Student: A tyrosine near the target's C-terminus sits among aromatic side chains from both chains of an antibody Fv. What are we looking at?

The target is a DUF4926 domain-containing protein from Pseudomonadota: MLNINDVIKVSKNIQDNMRAGDLGTVVHIFDQNPPVYEIEFTDNEGHTLTTVPLQKEDMSLYWVASTKKYSN

The starting Fv, numbered sequentially along each chain, is: VH: EVQLQQSGPGLVKPSQTLSLTCAISGDSVSNSRRAWNWIRQSPSRGLEWLGRTYYSSSWKNDYAVSVKSRITINPDTSKNQFSLQLNSVTPEDTAVYYCARTLTPTAVPEANFSFGVWGQGTMVTVSS VL: QAVVTQPASVSGSPGQSITISCTGTSSDVFAYDVVSWYQQHPGKAPKLIIYEVSKRPSGISYRFSGSKSGNTASLTISGLQAEDEANYYCSSYYGELSFGGGTKVTVL

Folding the sequences together gives this model.
Amino acid sequence: MLNINDVIKVSKNIQDNMRAGDLGTVVHIFDQNPPVYEIEFTDNEGHTLTTVPLQKEDMSLYWVASTKKYSN
Amino acid sequence: EVQLQQSGPGLVKPSQTLSLTCAISGDSVSNSRRAWNWIRQSPSRGLEWLGRTYYSSSWKNDYAVSVKSRITINPDTSKNQFSLQLNSVTPEDTAVYYCARTLTPTAVPEANFSFGVWGQGTMVTVSS
Amino acid sequence: QAVVTQPASVSGSPGQSITISCTGTSSDVFAYDVVSWYQQHPGKAPKLIIYEVSKRPSGISYRFSGSKSGNTASLTISGLQAEDEANYYCSSYYGELSFGGGTKVTVL
Repeated sequence: MLNINDVIKVSKNIQDNMRAGDLGTVVHIFDQNPPVYEIEFTDNEGHTLTTVPLQKEDMSLYWVASTKKYSN
Repeated sequence: EVQLQQSGPGLVKPSQTLSLTCAISGDSVSNSRRAWNWIRQSPSRGLEWLGRTYYSSSWKNDYAVSVKSRITINPDTSKNQFSLQLNSVTPEDTAVYYCARTLTPTAVPEANFSFGVWGQGTMVTVSS
Repeated sequence: QAVVTQPASVSGSPGQSITISCTGTSSDVFAYDVVSWYQQHPGKAPKLIIYEVSKRPSGISYRFSGSKSGNTASLTISGLQAEDEANYYCSSYYGELSFGGGTKVTVL
């Protein structure tokens, strides 16, 4: 289960502009089973490029908001 | 273009408080995507991250373990600045002090530790 | 004790490629991709040249590249130029942010 403000790394090439290793942030959690997470992708200046609904299988945890620690 | 302009005294006596300010132009200290950092550099310790302030639902601070008992970093939203106070200084606190703003490869300021914009540096000597 | 170590100096001739290493003192220092490289000319503030192991911020020459393998991060400068003569620092996050001791690059 991911939480709001968790940072994730995309596990697989999802789309042409969303490649394995890209970082995104959980900004919303849709109440579905299994949960669907809205992931915000930004440029390196913090501007939103896109938001994409993803499932947990498409990503791995990179930084944990609740503990303020990196994960891998 | 974002610029960081430092000010503060370059000479501080032992046991006193080191105080510096960093004025921001081209951005806001309350920008919730950025963290505002102090880093120092000395021959004996090299580059050392001291701490940061940032706004994420509320104002937050993180301080390096080595200085956390003596350091305070505060934002000043009305002047668009942030400050460093380091209490009870010794000659080992002699260094060039830099303020720095994070790059934002993530939207979460807590998870960003690369510094894309730096102040000009302030040489601070701690001596009688 | 240092979290990462760098060689004290590296030298090269104009046009050559050089590599600067940043080696973790524990085997898990580079478990995460929180690695940056900074260039510092004398009397100047550090300048970010690489973040997240291998990414270049805007305005940084493609001559600078970064990589990570095992417990070592590396900065490579290709097509070495006189202006590349500077100190280079890696940084990593291992419980807390820390910087390497720096590497002086000399262009012969």

Tutor: That is target Y70. Elsewhere, CDR-H3 lies across target V7, L23 and W63, and heavy-chain arginines meet target E40 and E45. Every structure and outcome here is computed, and no binding has been measured. Binder residues are labelled heavy or light, and each step is compared with the parent sequence, the best design so far.

Student: Do heavy R33->L, heavy N112->E and light V34->I leave affinity intact?

Tutor: No, predicted affinity drops sharply, so the parent sequence stays. Heavy R33 forms a salt bridge with target E40 and a hydrogen bond to the target G46 backbone, while light V34 rests on target Y70 and heavy N112 grazes it. The variant has no reliable placement. Losing the arginine may contribute, but nothing isolates it here.

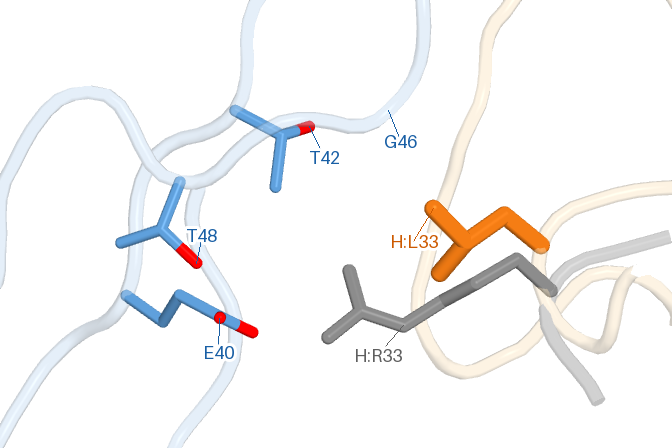
Heavy R33->L near target E40 and G46, with the old side chain gray, the new one orange and target residues blue. These views use one predicted model apiece and draw its polar contacts as dashes; some don't hold up in repeat predictions, and the text doesn't count them.

Student: True or false: heavy K60->S with light A31->M would cost some binding.

Tutor: False; predicted binding improves, and this becomes the parent sequence. Heavy K60 sits near target K68, another positive charge, whereas serine makes no steady contact. Light A31's backbone hydrogen bond to target N72 gives way to a faint touch from methionine. Relief of repulsion is plausible, though the substitutions are not separated.

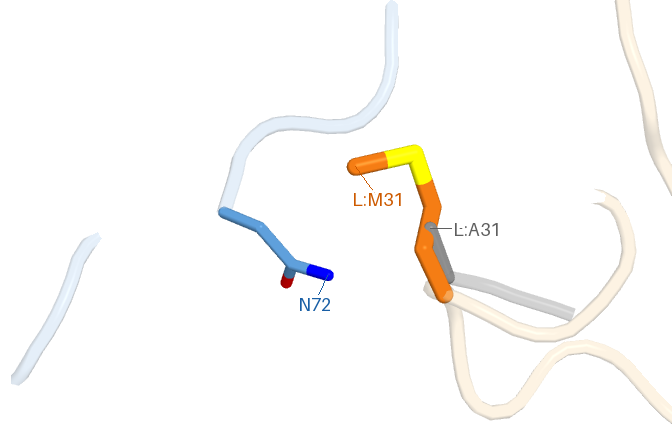
Light A31->M beside target N72.

Student: Can you tell me whether heavy T104->D, heavy E110->F and light Y93->R damage the interface?

Tutor: Yes, modelled binding suffers badly, and none is kept. Originally, heavy T104 pairs backbone to backbone with target N44 and G46, heavy E110 lies against target W63, and light Y93 against target Y70. The new arrangement is uncertain. Aspartate may be unwelcome beside this acidic target loop, but any of the three could be responsible.

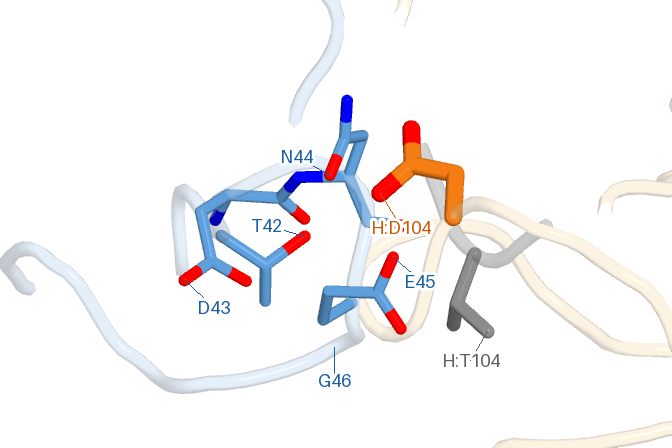
Heavy T104->D, laid onto the parent sequence's pose, beside target D43, N44, E45 and G46.

Student: Is the version with light Y32->Q, V34->Y and E52->Y a better binder than the parent sequence?

Tutor: No, it is predicted to be far poorer and is dropped. Light Q32 keeps target Y70 but loses S71 and N72. Light Y34 adds target Y62 to its Y70 contact. Light Y52, where glutamate only brushes target L23, contacts target L23, Y62 and the G21 backbone, and light K55 gains a salt bridge with target D22. Added contacts need not mean improvement.

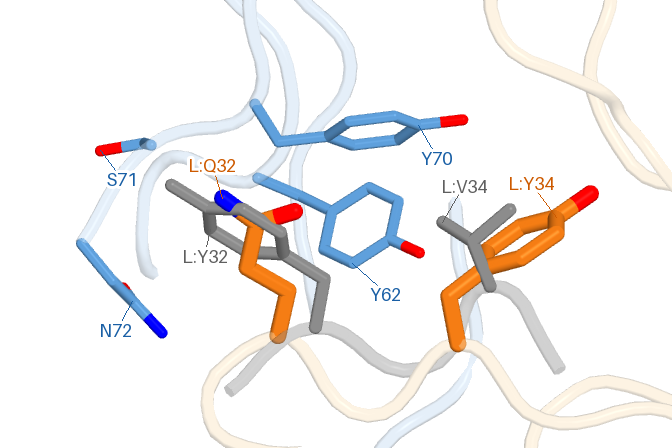
Light Y32->Q and V34->Y with target Y62, Y70, S71 and N72.

Student: Does heavy R34->F leave affinity intact?

Tutor: No, computed affinity falls steeply, so we discard it. The arginine meets target E45 through a salt bridge, packing and a hydrogen bond to its backbone. With phenylalanine, no trustworthy complex emerges. A rigid, bulky, nonpolar ring probably fits poorly against this polar loop.

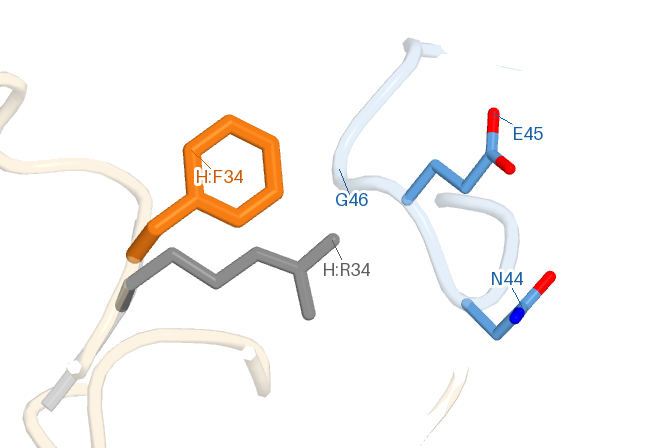
Heavy R34->F beside target N44, E45 and G46.

Student: True or false: heavy L103->H with light D33->Y would cost binding.

Tutor: True, much of the predicted binding is lost, and the parent sequence stands. Heavy L103 leans on target N44, and light D33 pairs with target K9. The variant cannot be placed with confidence. Tyrosine lacks the charge for that salt bridge, although the histidine may also hurt.

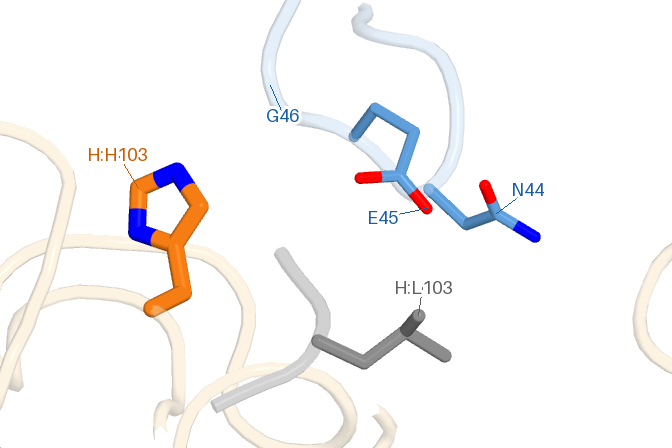
Heavy L103->H, overlaid on the parent sequence's pose, near target N44, E45 and G46.

Student: Would heavy A107->Y with light M31->R damage the interface?

Tutor: Yes, binding is expected to suffer greatly, so neither stays. Heavy A107 skims target T25, E40 and T42, and light M31 skims target N72. The new contacts are unresolved. Tyrosine may need more room than alanine leaves, but the arginine's share is unknown.

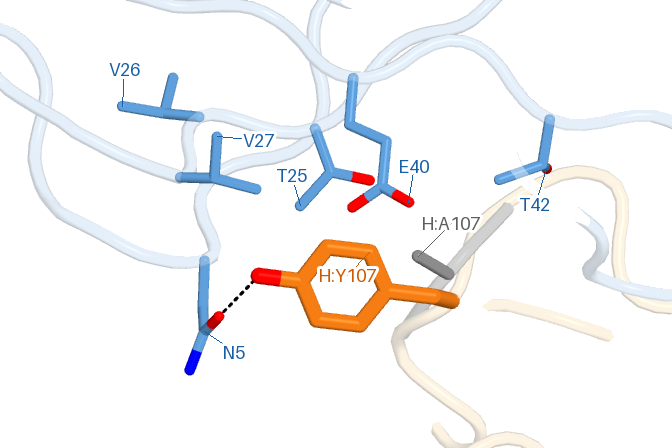
Heavy A107->Y near target T25, E40 and T42.

Student: Do heavy L103->F, heavy S114->A and light G95->E make a better binder?

Tutor: Yes, it is predicted to bind better, and all three enter the parent sequence. Heavy F103 rests on target N44 as leucine does, and the other two positions make no steady contact before or after. Light E52 now lies against target L23, and light K55 bonds to the target G21 backbone. Target N44 loses its backbone bond with heavy T104 and its packing with light Y51. These exchanges do not identify which substitution helps.

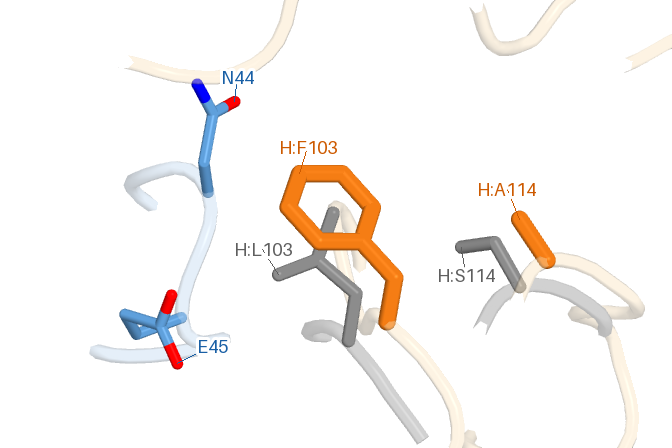
Heavy L103->F and S114->A with target N44 and E45.

Student: Does heavy R34->G leave affinity intact?

Tutor: Predicted affinity actually increases, so glycine is carried forward. The arginine's hydrogen bond to the target E45 backbone disappears, as does heavy R101's salt bridge with that residue. In return, heavy R33 settles against target G46, heavy T104 regains its backbone bond with target N44, and the heavy T106 backbone bonds to target T42. Glycine may let neighbouring residues seat better, which suggests that phenylalanine's problem is bulk more than lost charge.

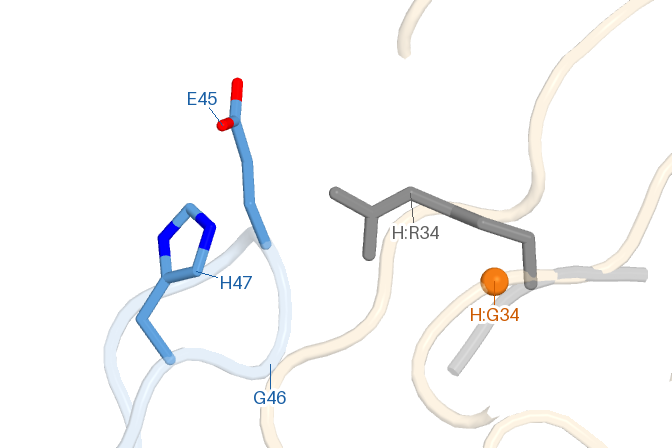
Heavy R34->G beside target E45, G46 and H47.

Student: True or false: heavy A107->D would cost binding.

Tutor: True, modelled binding weakens, and alanine stays. Alanine touches target T25 and bonds to it through the backbone. Aspartate also touches and bonds to target T25, but presses against target E40. Repulsion between the carboxylates is the likely cost.

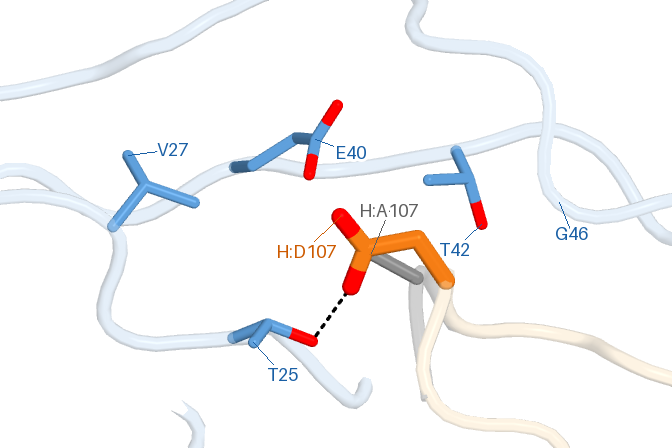
Heavy A107->D near target T25, E40 and T42.

Student: Can you tell me whether heavy F103->S with heavy P105->Q damages the interface?

Tutor: Yes, predicted binding suffers severely, and both are rejected. Serine hardly reaches target N44, which phenylalanine covers. Heavy P105's backbone bond to target T42 gives way to glancing contacts with target L23, T42 and D43. Lost packing and a loop loosened without proline could both matter.

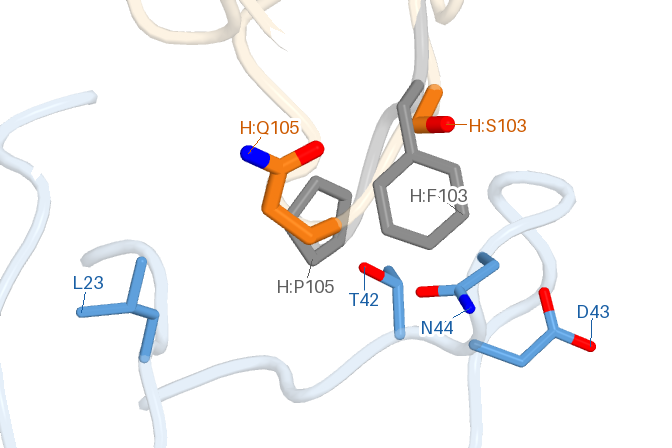
Heavy P105->Q and F103->S with target L23, T42, D43 and N44.

Student: Is the heavy R33->G version a better binder than the parent sequence?

Tutor: No, it is computed to be poorer, so arginine remains. Glycine gives up the salt bridge with target E40 and the hydrogen bond and packing at target G46, only brushing E45 and G46. Heavy T104 gains hydrogen bonds to that loop, but heavy Y54 loses its bond to target K68, and heavy A107 its packing on target T25. Arginine's reach and charge seem useful here.

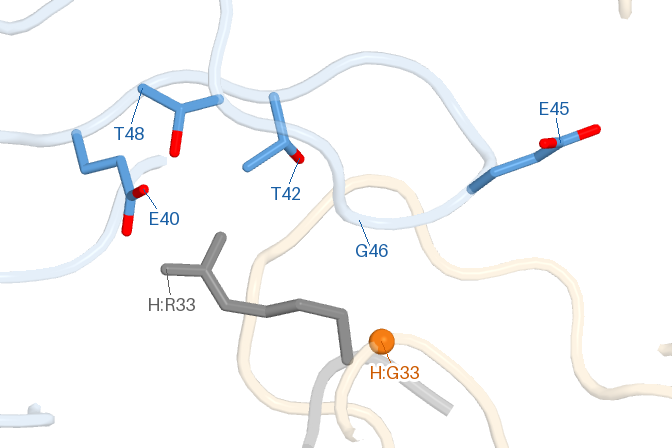
Heavy R33->G near target E40, E45 and G46.

Student: Do heavy F103->Y, light D33->S and light V34->I leave affinity intact?

Tutor: No, expected affinity drops a long way, and none is adopted. Heavy Y103 adds a hydrogen bond to its packing on target N44, and light I34 reaches target Y62 as well as Y70. However, light S33 loses the salt bridge with target K9. Heavy T104 gains hydrogen bonds, while heavy-chain contacts with target K68, T42 and T25 thin out. The missing charge pair is one suspect.

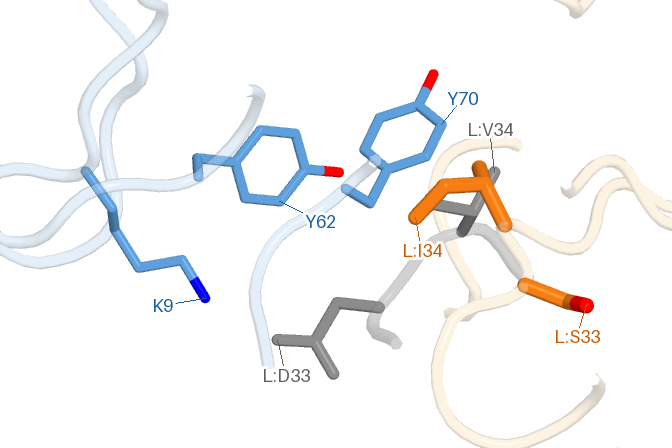
Light V34->I and D33->S with target K9, Y62 and Y70.

Student: True or false: heavy F103->L, heavy N112->V and light V34->L would cost binding.

Tutor: True, predicted binding declines, and the parent sequence is unchanged. Heavy L103 still meets target N44, light L34 still meets target Y70, and heavy V112 grazes that tyrosine just as asparagine does. The contacts do not explain this loss.

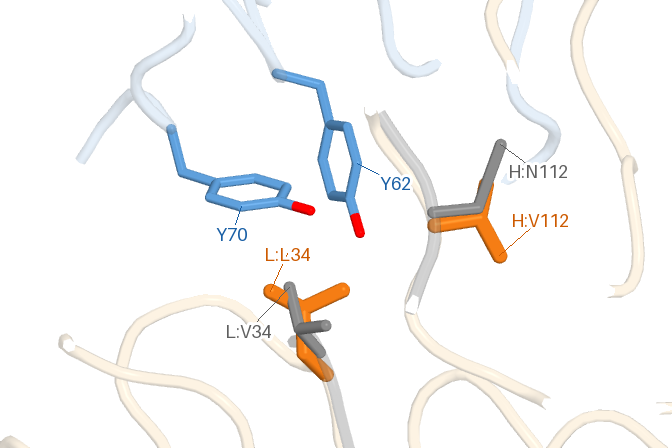
Light V34->L and heavy N112->V with target Y62 and Y70.

Student: Would light Y93->I damage the interface?

Tutor: Yes, binding is expected to suffer, so tyrosine is kept. Both side chains touch target Y70, but a flat ring may match it better than a branched chain. Farther away, heavy T106 trades its bond to target T42 for packing on target V7, heavy Y54 loses target K68, and heavy A107 packs less on target T25.

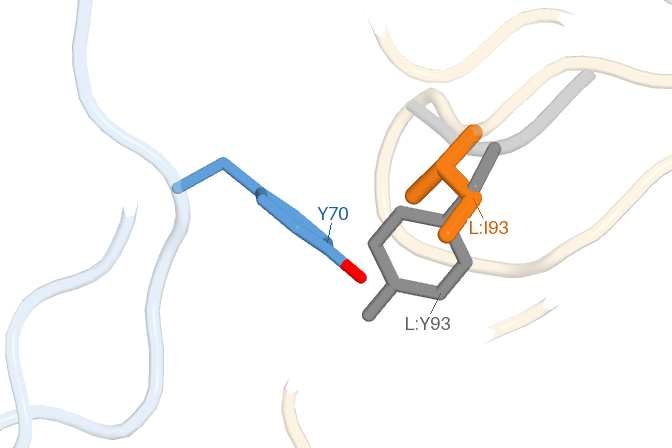
Light Y93->I beside target Y70.

Student: Does heavy V108->Y give a better binder?

Tutor: No, a much poorer one is predicted, and valine stays. Valine nestles among target V7, T25 and W63. Tyrosine keeps target T25 and bonds to N5, but leaves V7 and W63, and heavy Y54's bond to target K68 also goes. The ring seems too large for this hydrophobic spot.

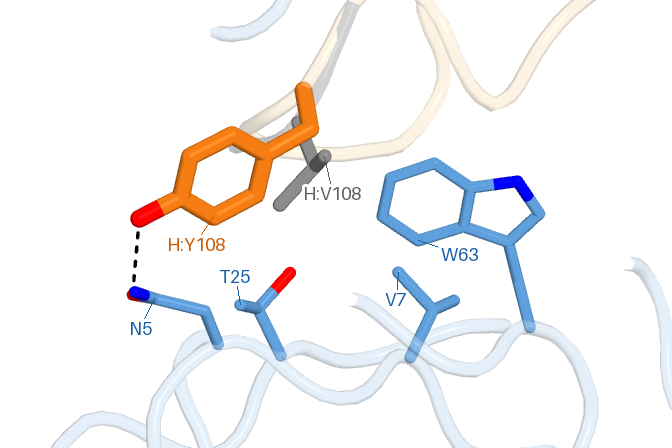
Heavy V108->Y with target N5, V7, T25 and W63.

Student: Does light Y32->N leave affinity intact?

Tutor: No, modelled affinity drops, and the substitution is set aside. Tyrosine spans target Y70, S71 and N72, whereas asparagine reaches only Y70. Covering the target's tail probably takes a broad side chain.

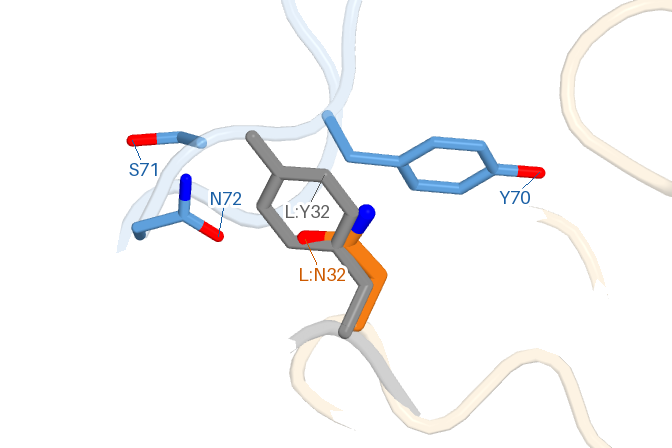
Light Y32->N beside target Y70, S71 and N72.

Student: True or false: light Y32->G with light D33->Y would cost binding.

Tutor: True, the predicted loss is large, and neither is kept. Light G32 has only faint contacts with target Y62, Y70 and N72 in place of the ring's packing. Light Y33 forfeits the salt bridge with target K9 and merely brushes Y62 and N72. Both losses plausibly contribute.

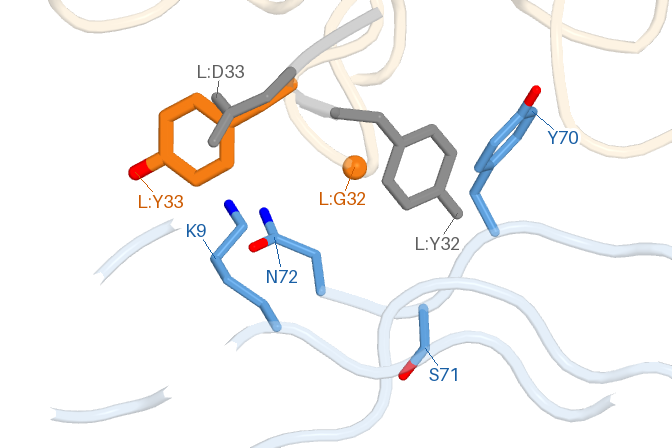
Light D33->Y and Y32->G with target K9, Y70, S71 and N72.

Student: Which design comes out best overall?

Tutor: The one carrying heavy R34->G, K60->S, L103->F and S114->A, with light A31->M and G95->E. It is predicted to bind far better than the start, with a confidently modelled interface.

Its sequence is: VH: EVQLQQSGPGLVKPSQTLSLTCAISGDSVSNSRGAWNWIRQSPSRGLEWLGRTYYSSSWSNDYAVSVKSRITINPDTSKNQFSLQLNSVTPEDTAVYYCARTFTPTAVPEANFAFGVWGQGTMVTVSS VL: QAVVTQPASVSGSPGQSITISCTGTSSDVFMYDVVSWYQQHPGKAPKLIIYEVSKRPSGISYRFSGSKSGNTASLTISGLQAEDEANYYCSSYYEELSFGGGTKVTVL

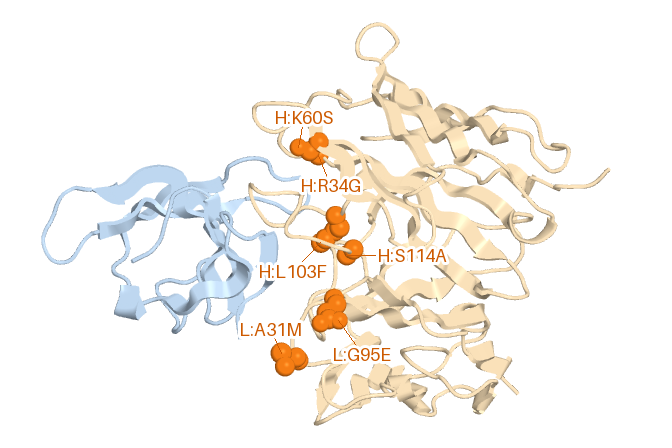
The final complex, with the target pale blue, the binder pale orange and side chains that differ from the start as orange spheres.

Student: So what does this target want from a binder?

Tutor: The predictions favor aromatic cover around target Y70, from light Y32, light Y93 and heavy F113, with light V34 alongside. They favor a compact hydrophobic residue at heavy 108 against target V7 and W63, and a small, uncharged one at heavy 107. The backbone of heavy 104 to 106 bonds along target T42 to G46, with heavy F103 on target N44 and glycine preferred at heavy 34.

They also favor matched charges: heavy R33 for target E40 and, judging only from combined substitutions, light D33 for target K9 and no lysine at heavy 60 near target K68. They argue against rings at heavy 34 and 108, an acid beside target E40, and smaller replacements for light Y32 or Y93.